# Lecture notes: a nanobody against pantoate--beta-alanine ligase

Target, pantoate--beta-alanine ligase (AMP-forming), bacterial: MSSRNVYLSPEQRAQSTVLYRALQRAKALVESGERDARKIIAEMQQLIATASEAKIDYIEIVSTKDLQPIERLDGQVLIALAVYFGKARLIDNIILEISGAHVREIAALP

Starting binder, a nanobody (VHH) of 125 residues: QVQLQESGGGLVQAGGSLRLSCAASGRTISDYDMGWFRKAPGKEREFVAAIRGNNGKTYYADSVKGRFAFSRDNAKNTVYLQMNSLKPEDTAVYYCVATEEGGYNIFIAKAYRYWGQGTQVTVSS

Here is the predicted structure of the unmutated complex.
């Protein structure tokens, strides 16, 4: 999580791990060979829907080469989301490098 | 809470230059991650450039890298997009945008809470 969650209730704070879990699910899908951005986003949406307090603002996947949305994941991609818990908007992301069948997580953009 | 006003758009011949300005009011621009997006008719909004509030690091879409330069003037509470070597495909309405705490989500239009009304840039051949 990239921001402090000062205004979260105890229940909302417990549910806020769903952002991290959705990104890990997306990573697992890419590691298993999935490359369709729509399918990956749909899986993340389904996982986040299990958190009753969560309201999705956005889930998007962009290429870090041209910084535009990408439909079929290849090369280095950013998977990003924002979710509301009440008035608080939480954001998180993961960067993956895809080289054929090999996938690794990147800690930061250059 | 922050209000953004773009200026500097217009008609320019291919190969020419324009400098877009975005004046911010209500809050200090260094408190925000800021960006430029553009919308051409029949196309989705497209990321152009971003600047991080806390350290001033800039990012550019591949299509504009080397031709556009994003800068800020904290004393005037204004950011600029210098656009050089303009091409007909740069024709669009350009929007200045801002948000608190964007992280790496600054490349995504929906990450931005505050939007200017846009300024038209038209590049003729």
């Amino acid at each position: 999580m990239s921001s402090r969650n000062v205004y979260l209730s105890p229940e909302q704070r417990a549910q806020s791990t769903v952002l991290y879990r959705a990104l890990q699910r997306a990573k697992a899908l890419v590691e298993s060979g999935e490359r369709d951005a729509r399918k990956i986003i749909a899986e993340m949406q389904q996982l986040i829907a299990t958190a009753s307090e969560a309201k999705i603002d956005y889930i998007e996947i962009v290429s870090t080469k041209d910084l535009q949305p990408i439909e079929r994941l290849d090369g280095q991609v950013l998977i990003a989301l924002a979710v509301y818990f009440g008035k608080a908007r939480l954001i998180d992301n993961i960067i993956l490098e895809i080289s054929g069948a090999h996938v690794r997580e990147i800690a930061a953009l250059p | 809470q922050v209000q953004l006003q773009e200026s500097g758009g217009g008609l320019v011949q291919a190969g020419g230059s324009l400098r877009l300005s975005c004046a911010a009011s209500g809050r200090t621009i260094s408190d925000y991650d800021m960006g430029w997006f553009r919308k051409a008719p029949g196309k989705e909004r497209e990321f152009v450039a971003a600047i991080r509030g806390n350290n001033g690091k800039t990012y550019y879409a591949d299509s504009v890298k080397g031709r556009f330069a994003f800068s800020r003037d904290n004393a005037k509470n204004t950011v600029y997009l210098q656009m050089n070597s303009l091409k007909p495909e740069d024709t669009a309405v350009y929007y200045c945008v801002a948000t608190e705490e964007g992280g790496y989500n600054i490349f995504i239009a929906k990450a931005y809470r505050y939007w200017g009304q846009g300024t038209q840039v038209t590049v003729s051949s």

The target makes pantothenate (vitamin B5) from pantoate and beta-alanine, and the chain shown may be only one domain of it. Both chains are numbered sequentially from their first residue, so the nanobody numbers do not follow an antibody scheme. Every structure here is a model, and every change in binding was scored by computation from predicted interfaces, not measured. Whether any of these designs really binds is unknown.

## The site and the starting interface

The starting nanobody was modelled against a patch of the target built from strands and loops. The strands offered Tyr58, Glu60, Val62, Arg89 and Asn93; the loops offered Leu67 and Leu109. The patch is therefore mixed: greasy side chains, an aromatic ring, an acid and a base, all close together.

Most of the binder's contacts came from CDR3. Tyr104 packed on the target's Ala108 and Leu109, and its side chain hydrogen-bonded to the backbone of Leu109. Asn105 hydrogen-bonded to Tyr58, Asn93 and the backbone of Leu81. Phe107 packed on Leu67 and Leu109, Ile108 on Glu60 and Val62, and Lys110 and Ala111 on Tyr58. Thr99 hydrogen-bonded to Arg89. From the framework, Phe47 packed on Leu67.

Each candidate below was made from the best design so far and compared with it. Try to guess each outcome from the chemistry before reading on.

## CDR3 across the strands

The opening candidate carried Ile108→Thr/Arg113→Lys. Ile108 packed on the target's Glu60 and Val62. Arg113 hydrogen-bonded to Tyr84 but also lay close to Arg89, which has the same charge. Incorporating Ile108→Thr/Arg113→Lys was predicted to reduce affinity, and by a large margin, so the best design so far stayed as it was. The model found no credible placement for the variant, leaving no new contacts to describe. Threonine is smaller and more polar than isoleucine, which may have weakened the greasy contact, but the two mutations were not separated.

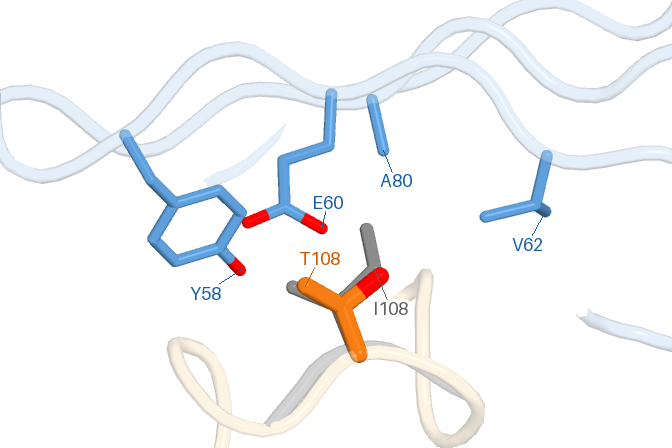
Close-up of the binder's Ile108→Thr, laid onto the earlier design's pose, with the old side chain gray, the new one orange and the target's Tyr58, Glu60, Val62 and Ala80 blue. The close-ups each come from a single predicted structure, whose polar contacts are dashed; a bond that most other predictions lack is treated as absent in the text.

The next candidate combined Tyr59→Gln/Tyr104→Asp/Ile108→Thr. Tyr59, in CDR2, had no steady contact with the target, while Tyr104 and Ile108 held the contacts already described. Were the binder to take on all three, the predicted result would be a severe loss of binding, and the best design so far was kept. Again the modelled complex did not settle. Two nonpolar contacts were exposed to more polar side chains at once, a plausible cause, though the blame cannot be divided among the three.

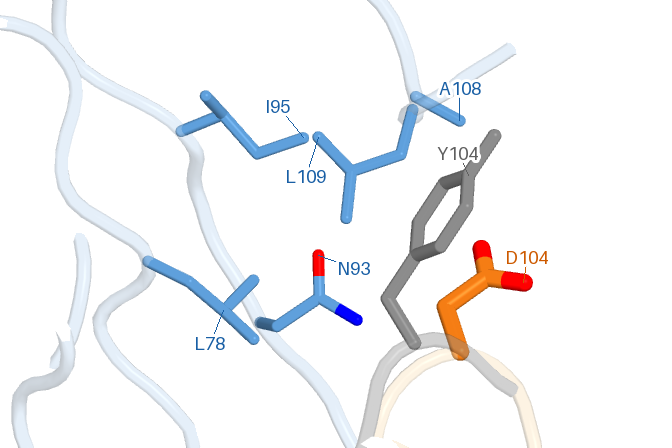
Close-up of the binder's Tyr104→Asp, with the target's Leu78, Asn93, Ile95, Ala108 and Leu109.

Then came Gly103→Tyr/Tyr104→Trp/Ile108→Lys. Gly103 only grazed the target's Ile91; Tyr104 and Ile108 were still the packing residues of the starting design. The model said this trio greatly weakened the interface with the target, and the best design so far did not change. No reliable pose emerged. Two large aromatic side chains and a new charge may have been too much for neighbouring contacts to absorb, but no single mutation can be held responsible.

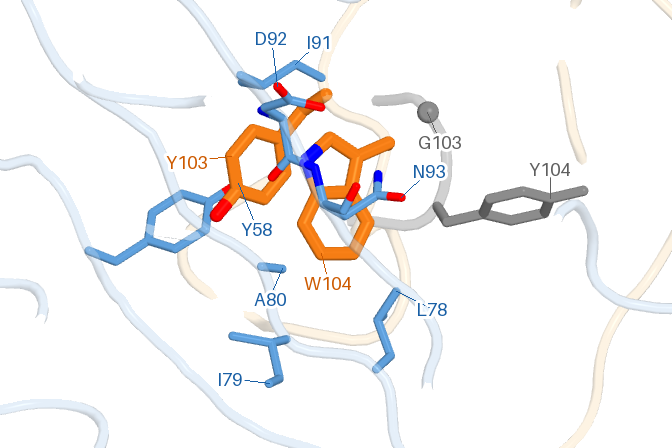
Close-up of the binder's Gly103→Tyr/Tyr104→Trp, laid onto the earlier design's pose, with the target's Tyr58, Leu78, Ile79, Ala80, Ile91, Asp92 and Asn93.

Asn105→Gln was a single mutation. Asn105 packed on the target's Tyr58 and hydrogen-bonded to Tyr58, Asn93 and the backbone of Leu81. Binding to the target was examined for the Asn105→Gln variant, and the predicted result was a gain over the running best. It became the best design so far. Gln105 kept its hydrogen bonds to Tyr58 and the backbone of Leu81, added one to the backbone of Asp92, and packed on Ala80 and Ile91. Nearby, the backbone of Lys110 gained a hydrogen bond to Arg89 while Thr99 lost its own. The likely reason is length: glutamine has the same amide group on a longer chain.

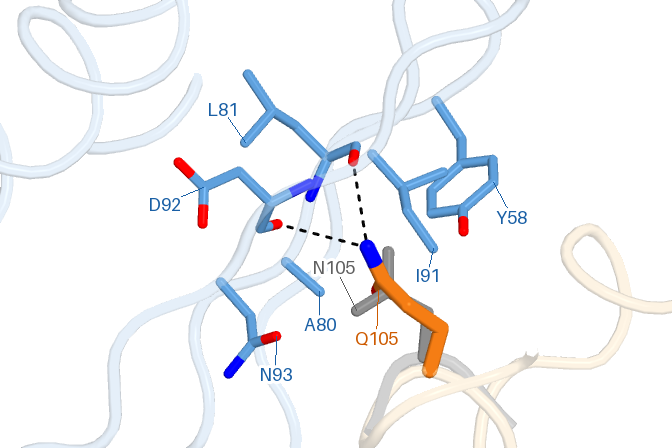
Close-up of the binder's Asn105→Gln, with the target's Tyr58, Ala80, Leu81, Ile91, Asp92 and Asn93.

On that new background, a candidate carried Tyr59→Pro/Ile108→Phe. Tyr59 now just brushed the target's Leu67, and Ile108 packed on Tyr58 and Glu60. Incorporating this pair was predicted to reduce affinity sharply, so the best design so far was retained. The model could not place the variant with confidence. Phenylalanine is nonpolar like isoleucine but larger, so size may have been the trouble at position 108; proline, which restricts the backbone, is an equally open suspect.

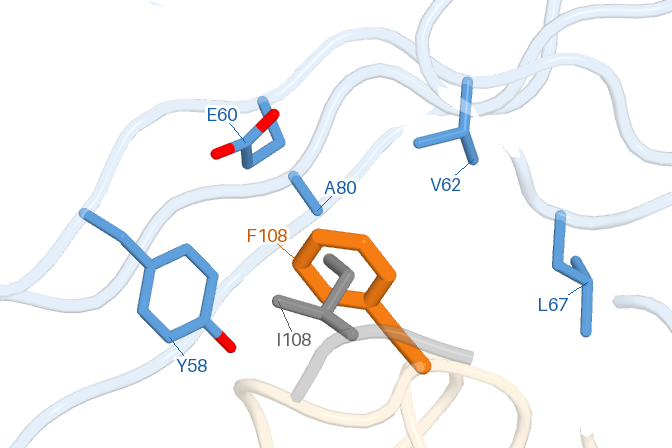
Close-up of the binder's Ile108→Phe, with the target's Tyr58, Glu60, Val62, Leu67 and Ala80.

Tyr104→Asp was next tried alone. With Gln105 beside it, Tyr104 packed on the target's Leu78, Ile95, Ala108 and Leu109. Were the binder to take on Tyr104→Asp here, the predicted result would be a loss of binding, a plain one, and the mutation was not carried forward. This time the pose held. Asp104 still packed on Ala108 and Leu109 but no longer on Leu78 or Ile95. A small charged side chain probably makes a poor substitute for an aromatic ring among such nonpolar neighbours.

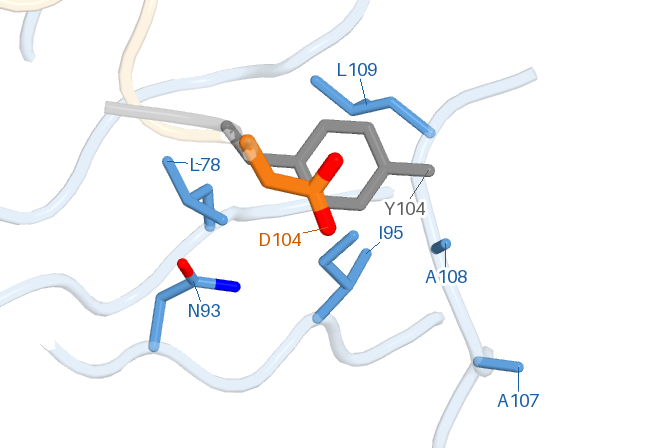
Close-up of the binder's Tyr104→Asp, with the target's Leu78, Asn93, Ile95, Ala107, Ala108 and Leu109.

The same aspartate returned in Tyr104→Asp/Gln105→Asn/Ile106→Leu. Tyr104 had its four nonpolar neighbours, Gln105 its hydrogen bonds and its packing on Ala80 and Ile91, and Ile106 no steady contact with the target. The model said that, together, these mutations strengthened the interface with the target, and the triple variant became the best design so far.

The pose had shifted. Asp104 now formed a salt bridge with the target's Arg89, hydrogen-bonded to Tyr58, and packed on Tyr58 and Ile91. Asn105 packed on Leu78 instead of making its former hydrogen bonds, and Leu106 still had no steady contact. Phe107 gained packing on Val62 but lost Leu109; Lys110 gained a salt bridge with Glu60 but lost its backbone hydrogen bond to Arg89. The opposite charges of Asp104 and Arg89 offer a likely reason. Since Asp104 alone had done worse, its value seems to depend on its company, and the gain belongs to the set.

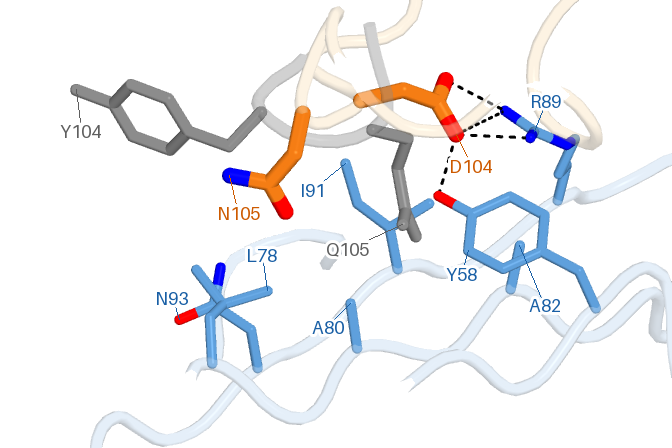
Close-up of the binder's Tyr104→Asp/Gln105→Asn, with the old binder laid onto the new pose and the target's Tyr58, Leu78, Ala80, Ala82, Arg89, Ile91 and Asn93.

## CDR1 and CDR2

Ile29→Val moved attention to CDR1, where Ile29 made no steady contact with the target. Binding to the target was examined for the Ile29→Val variant, and the predicted result was a plain loss relative to the running best, which therefore stood. Val29 made no steady contact either. Valine is only slightly smaller than isoleucine, and the contacts do not explain the result.

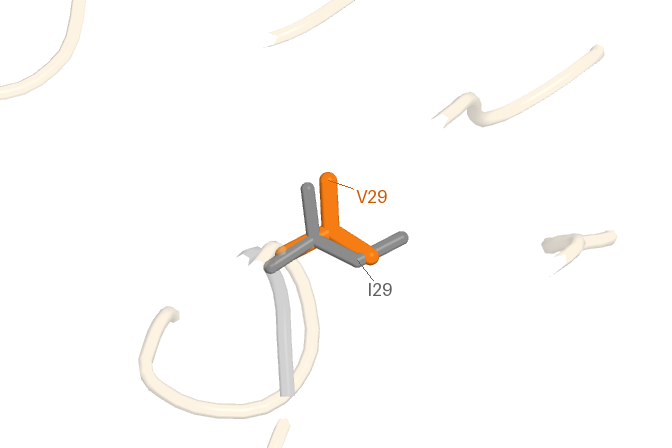
Close-up of the binder's Ile29→Val, with the old binder laid onto the new pose and no target residue close enough to be drawn.

Asp33→Asn/Asn55→Gly altered CDR1 and CDR2 together, and neither old side chain had a steady contact with the target. Incorporating the pair was predicted to boost affinity, and it became the best design so far. Asn33 and Gly55 did not touch the target steadily either. Elsewhere, Lys110 lost its salt bridge with the target's Glu60, and Ala111 its packing on Tyr58. The listed contacts therefore argue against the gain, if anything, and its cause remains open, as does the share owed to each mutation.

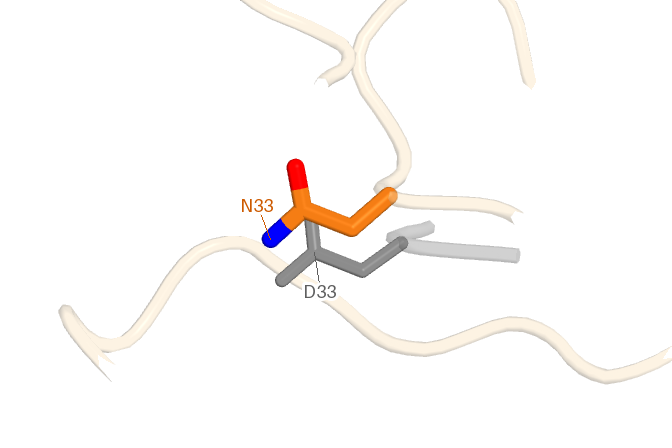
Close-up of the binder's Asp33→Asn, with no target residue close enough to be drawn.

## Lys110 and the strand residues around Tyr58

Glu100→Asp/Glu101→Asp/Lys110→Thr returned to CDR3. Glu100 had no steady contact, Glu101 only skimmed the target's Arg4, and Lys110 packed on Tyr58. Were the binder to take on these three, the predicted result would be a large loss of binding, and the best design so far was unchanged. No trustworthy pose was found. Both glutamates kept their charge on a shorter chain, whereas threonine gave up lysine's length and charge. That makes position 110 a reasonable suspect, not a proven one.

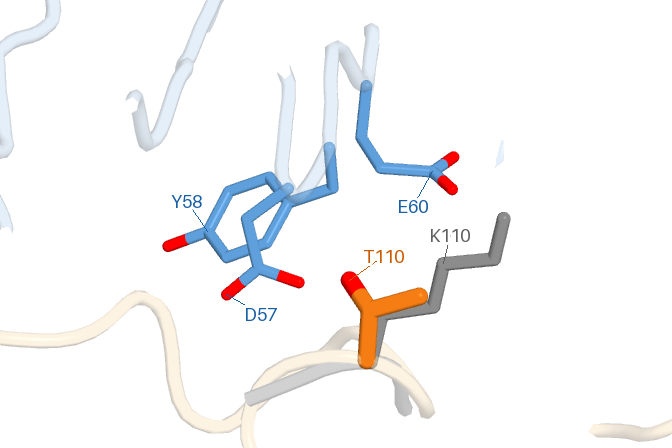
Close-up of the binder's Lys110→Thr, laid onto the earlier design's pose, with the target's Asp57, Tyr58 and Glu60.

Tyr32→Leu/Asn105→His/Lys110→Arg came next. Tyr32, in CDR1, had no steady contact; Asn105 packed on the target's Leu78, and Lys110 on Tyr58. The model said this combination left the interface with the target intact, roughly level with the best design so far, which was not replaced. Leu32 made no steady contact and His105 still packed on Leu78. Arg110 kept its packing on Tyr58 and hydrogen-bonded to the backbone of Asp57, while Asp104 gained packing on Tyr58 and lost it on Ile91. Arginine is also long and positively charged, which may be why the Tyr58 contact survived.

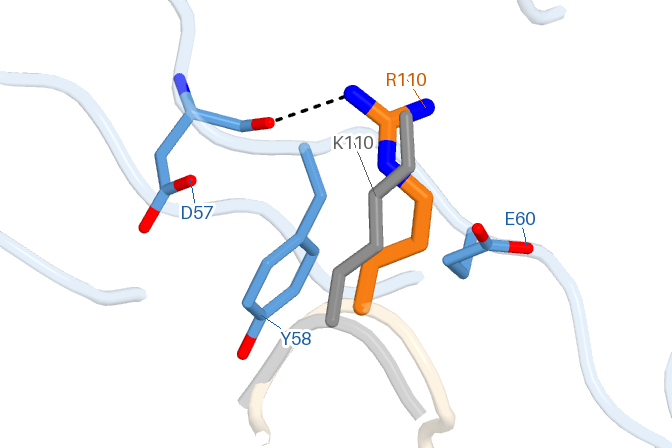
Close-up of the binder's Lys110→Arg, with the target's Asp57, Tyr58 and Glu60.

Lys110→Trp tested the position by itself, replacing the lysine that packed on the target's Tyr58. Binding to the target was examined for the Lys110→Trp variant, and the predicted result was a heavy loss relative to the running best, which remained in place. The modelled interface was not credible. Tryptophan is aromatic and could in principle suit a tyrosine, but it is bulky and lacks the positive charge that suits nearby Asp57 and Glu60.

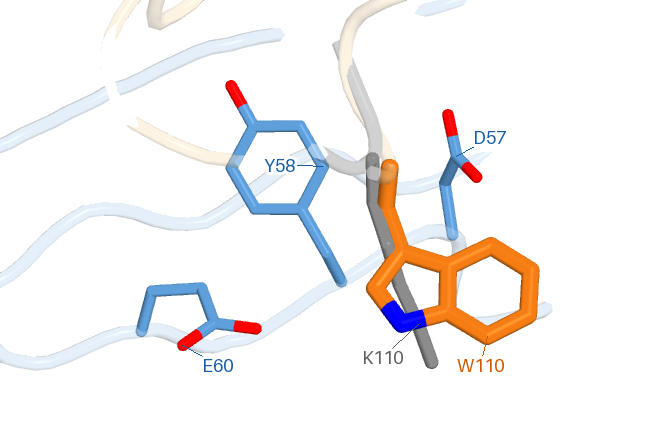
Close-up of the binder's Lys110→Trp, laid onto the earlier design's pose, with the target's Asp57, Tyr58 and Glu60.

Arginine reappeared in Gly103→Val/Lys110→Arg/Ala111→Val. Gly103 came only marginally near the target's Ile91, Ala111 only marginally near Tyr58 and Arg89, and Lys110 packed on Tyr58. Incorporating all three was predicted to reduce affinity greatly, so they were not carried forward. The variant had no dependable pose. Because Arg110 had been tolerated in other company, the added bulk at 103 and 111 is the likelier problem, though the two were not tested apart.

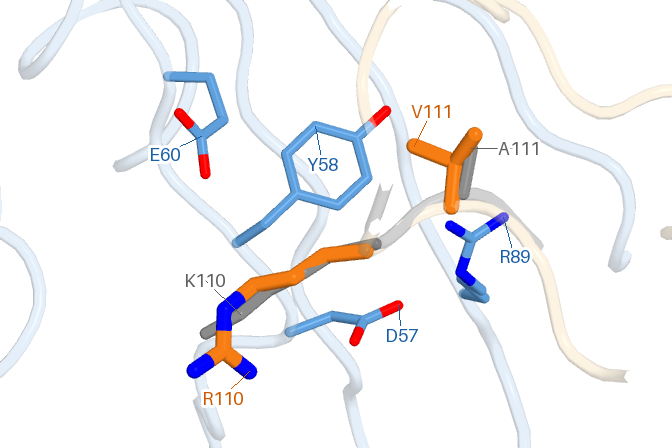
Close-up of the binder's Lys110→Arg/Ala111→Val, laid onto the earlier design's pose, with the target's Asp57, Tyr58, Glu60 and Arg89.

## Asp104 opposite Arg89, and its surroundings

Asp104→Leu/Lys110→Arg changed the residue that held the salt bridge with the target's Arg89, hydrogen-bonded to Tyr58 and packed on Ile91. Lys110 again packed on Tyr58. Were the binder to take on this pair, the predicted result would be a marked loss of binding, and the best design so far kept its place. No pose could be trusted. Leucine can make greasy contacts but cannot replace a negative charge opposite Arg89, the likeliest reason even though Arg110 came along.

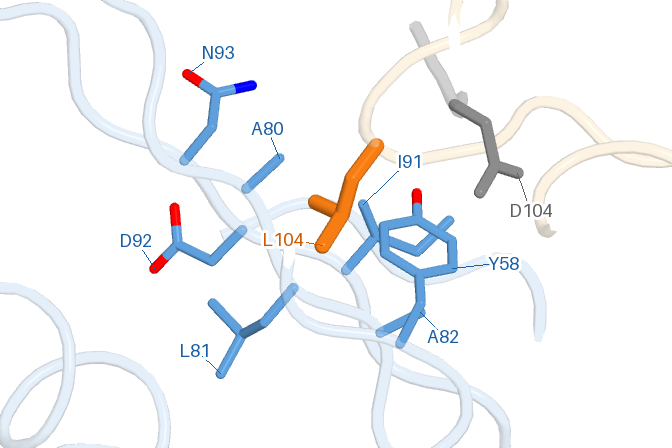
Close-up of the binder's Asp104→Leu, laid onto the earlier design's pose, with the target's Tyr58, Ala80, Leu81, Ala82, Ile91, Asp92 and Asn93.

Tyr59→Lys/Asp104→Ile posed a similar problem. Tyr59 was barely within reach of the target's Leu67, and Asp104 had the contacts just listed. The model said the pair badly weakened the interface with the target, and the best design so far survived unchanged. The predicted complex was again unreliable. Isoleucine, like leucine, has no charge to offer Arg89, though Lys59 may have contributed.

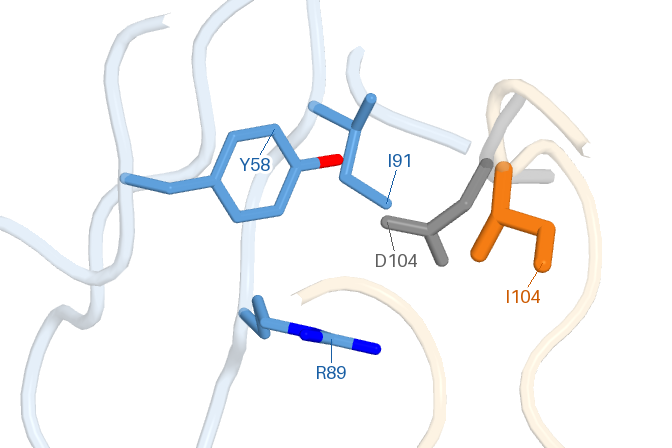
Close-up of the binder's Asp104→Ile, with the target's Tyr58, Arg89 and Ile91.

Tyr59→Phe/Arg113→Glu paired a small change with a reversal of charge. Tyr59 made only a faint contact with the target's Leu67, and Arg113 no longer had a steady one. Binding to the target was examined for this variant, and the predicted result was a plain loss relative to the running best, which was kept. Phe59 made the same faint contact and Glu113 made none, so the contacts do not explain the loss.

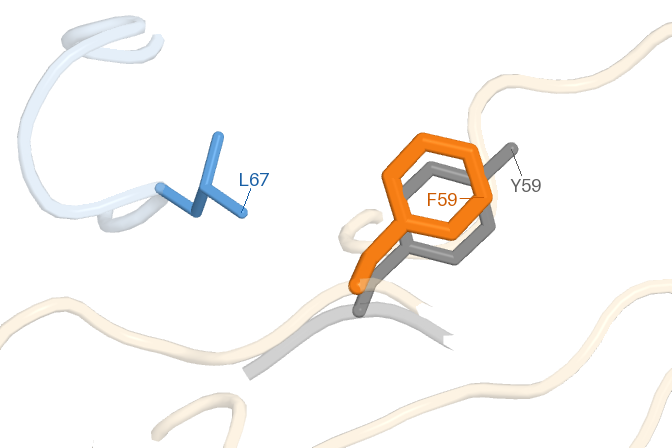
Close-up of the binder's Tyr59→Phe, with the target's Leu67.

## The final design and what this target wants

The best design overall was the one that introduced Asn33 and Gly55. It differed from the start by Asp33→Asn/Asn55→Gly/Tyr104→Asp/Ile106→Leu, and its predicted binding was far better.

Final binder: QVQLQESGGGLVQAGGSLRLSCAASGRTISDYNMGWFRKAPGKEREFVAAIRGNGGKTYYADSVKGRFAFSRDNAKNTVYLQMNSLKPEDTAVYYCVATEEGGDNLFIAKAYRYWGQGTQVTVSS

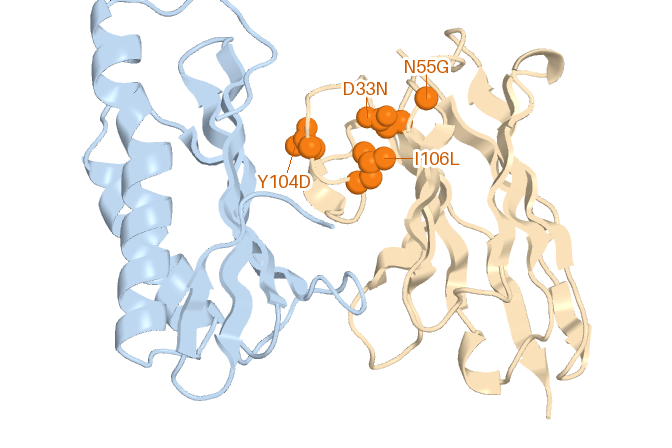
The whole final complex, with the target pale blue, the binder pale orange, and the side chains that differ from the start shown as orange spheres.

The predictions favored a CDR3 that matches the mixed character of the patch. At 104 they favored an acid facing the target's Arg89 and Tyr58, but only with Asn105 and Leu106 alongside; the same aspartate did worse beside Gln105 and Ile106. Once it was in place, both greasy replacements failed, each with a companion mutation.

Position 105 was more forgiving. Glutamine helped in the early pose, asparagine served in the later one, and histidine was tolerated in combination. At 108, isoleucine packed on Tyr58 and Glu60 in the final model. Threonine, lysine and phenylalanine all appeared in failed combinations, so a medium-sized nonpolar side chain is the safer choice, though none was tested alone.

At 110, a long, positively charged side chain is favored against Tyr58 and its acidic neighbours. Tryptophan failed alone, threonine failed in company, and arginine held level once but failed in two other combinations. Phe107, packing on Val62, Leu67, Leu78 and Leu109, and Phe47, packing on Leu67, supplied the greasy contacts; neither was varied, so their importance is inferred from the model alone.

The predictions advise against adding bulk at 103 or 111, with the caution that those mutations always came in groups. They also advise against treating residues without contacts as free to change: Ile29→Val cost predicted affinity, while Asp33→Asn/Asn55→Gly improved it, and the contacts explain neither.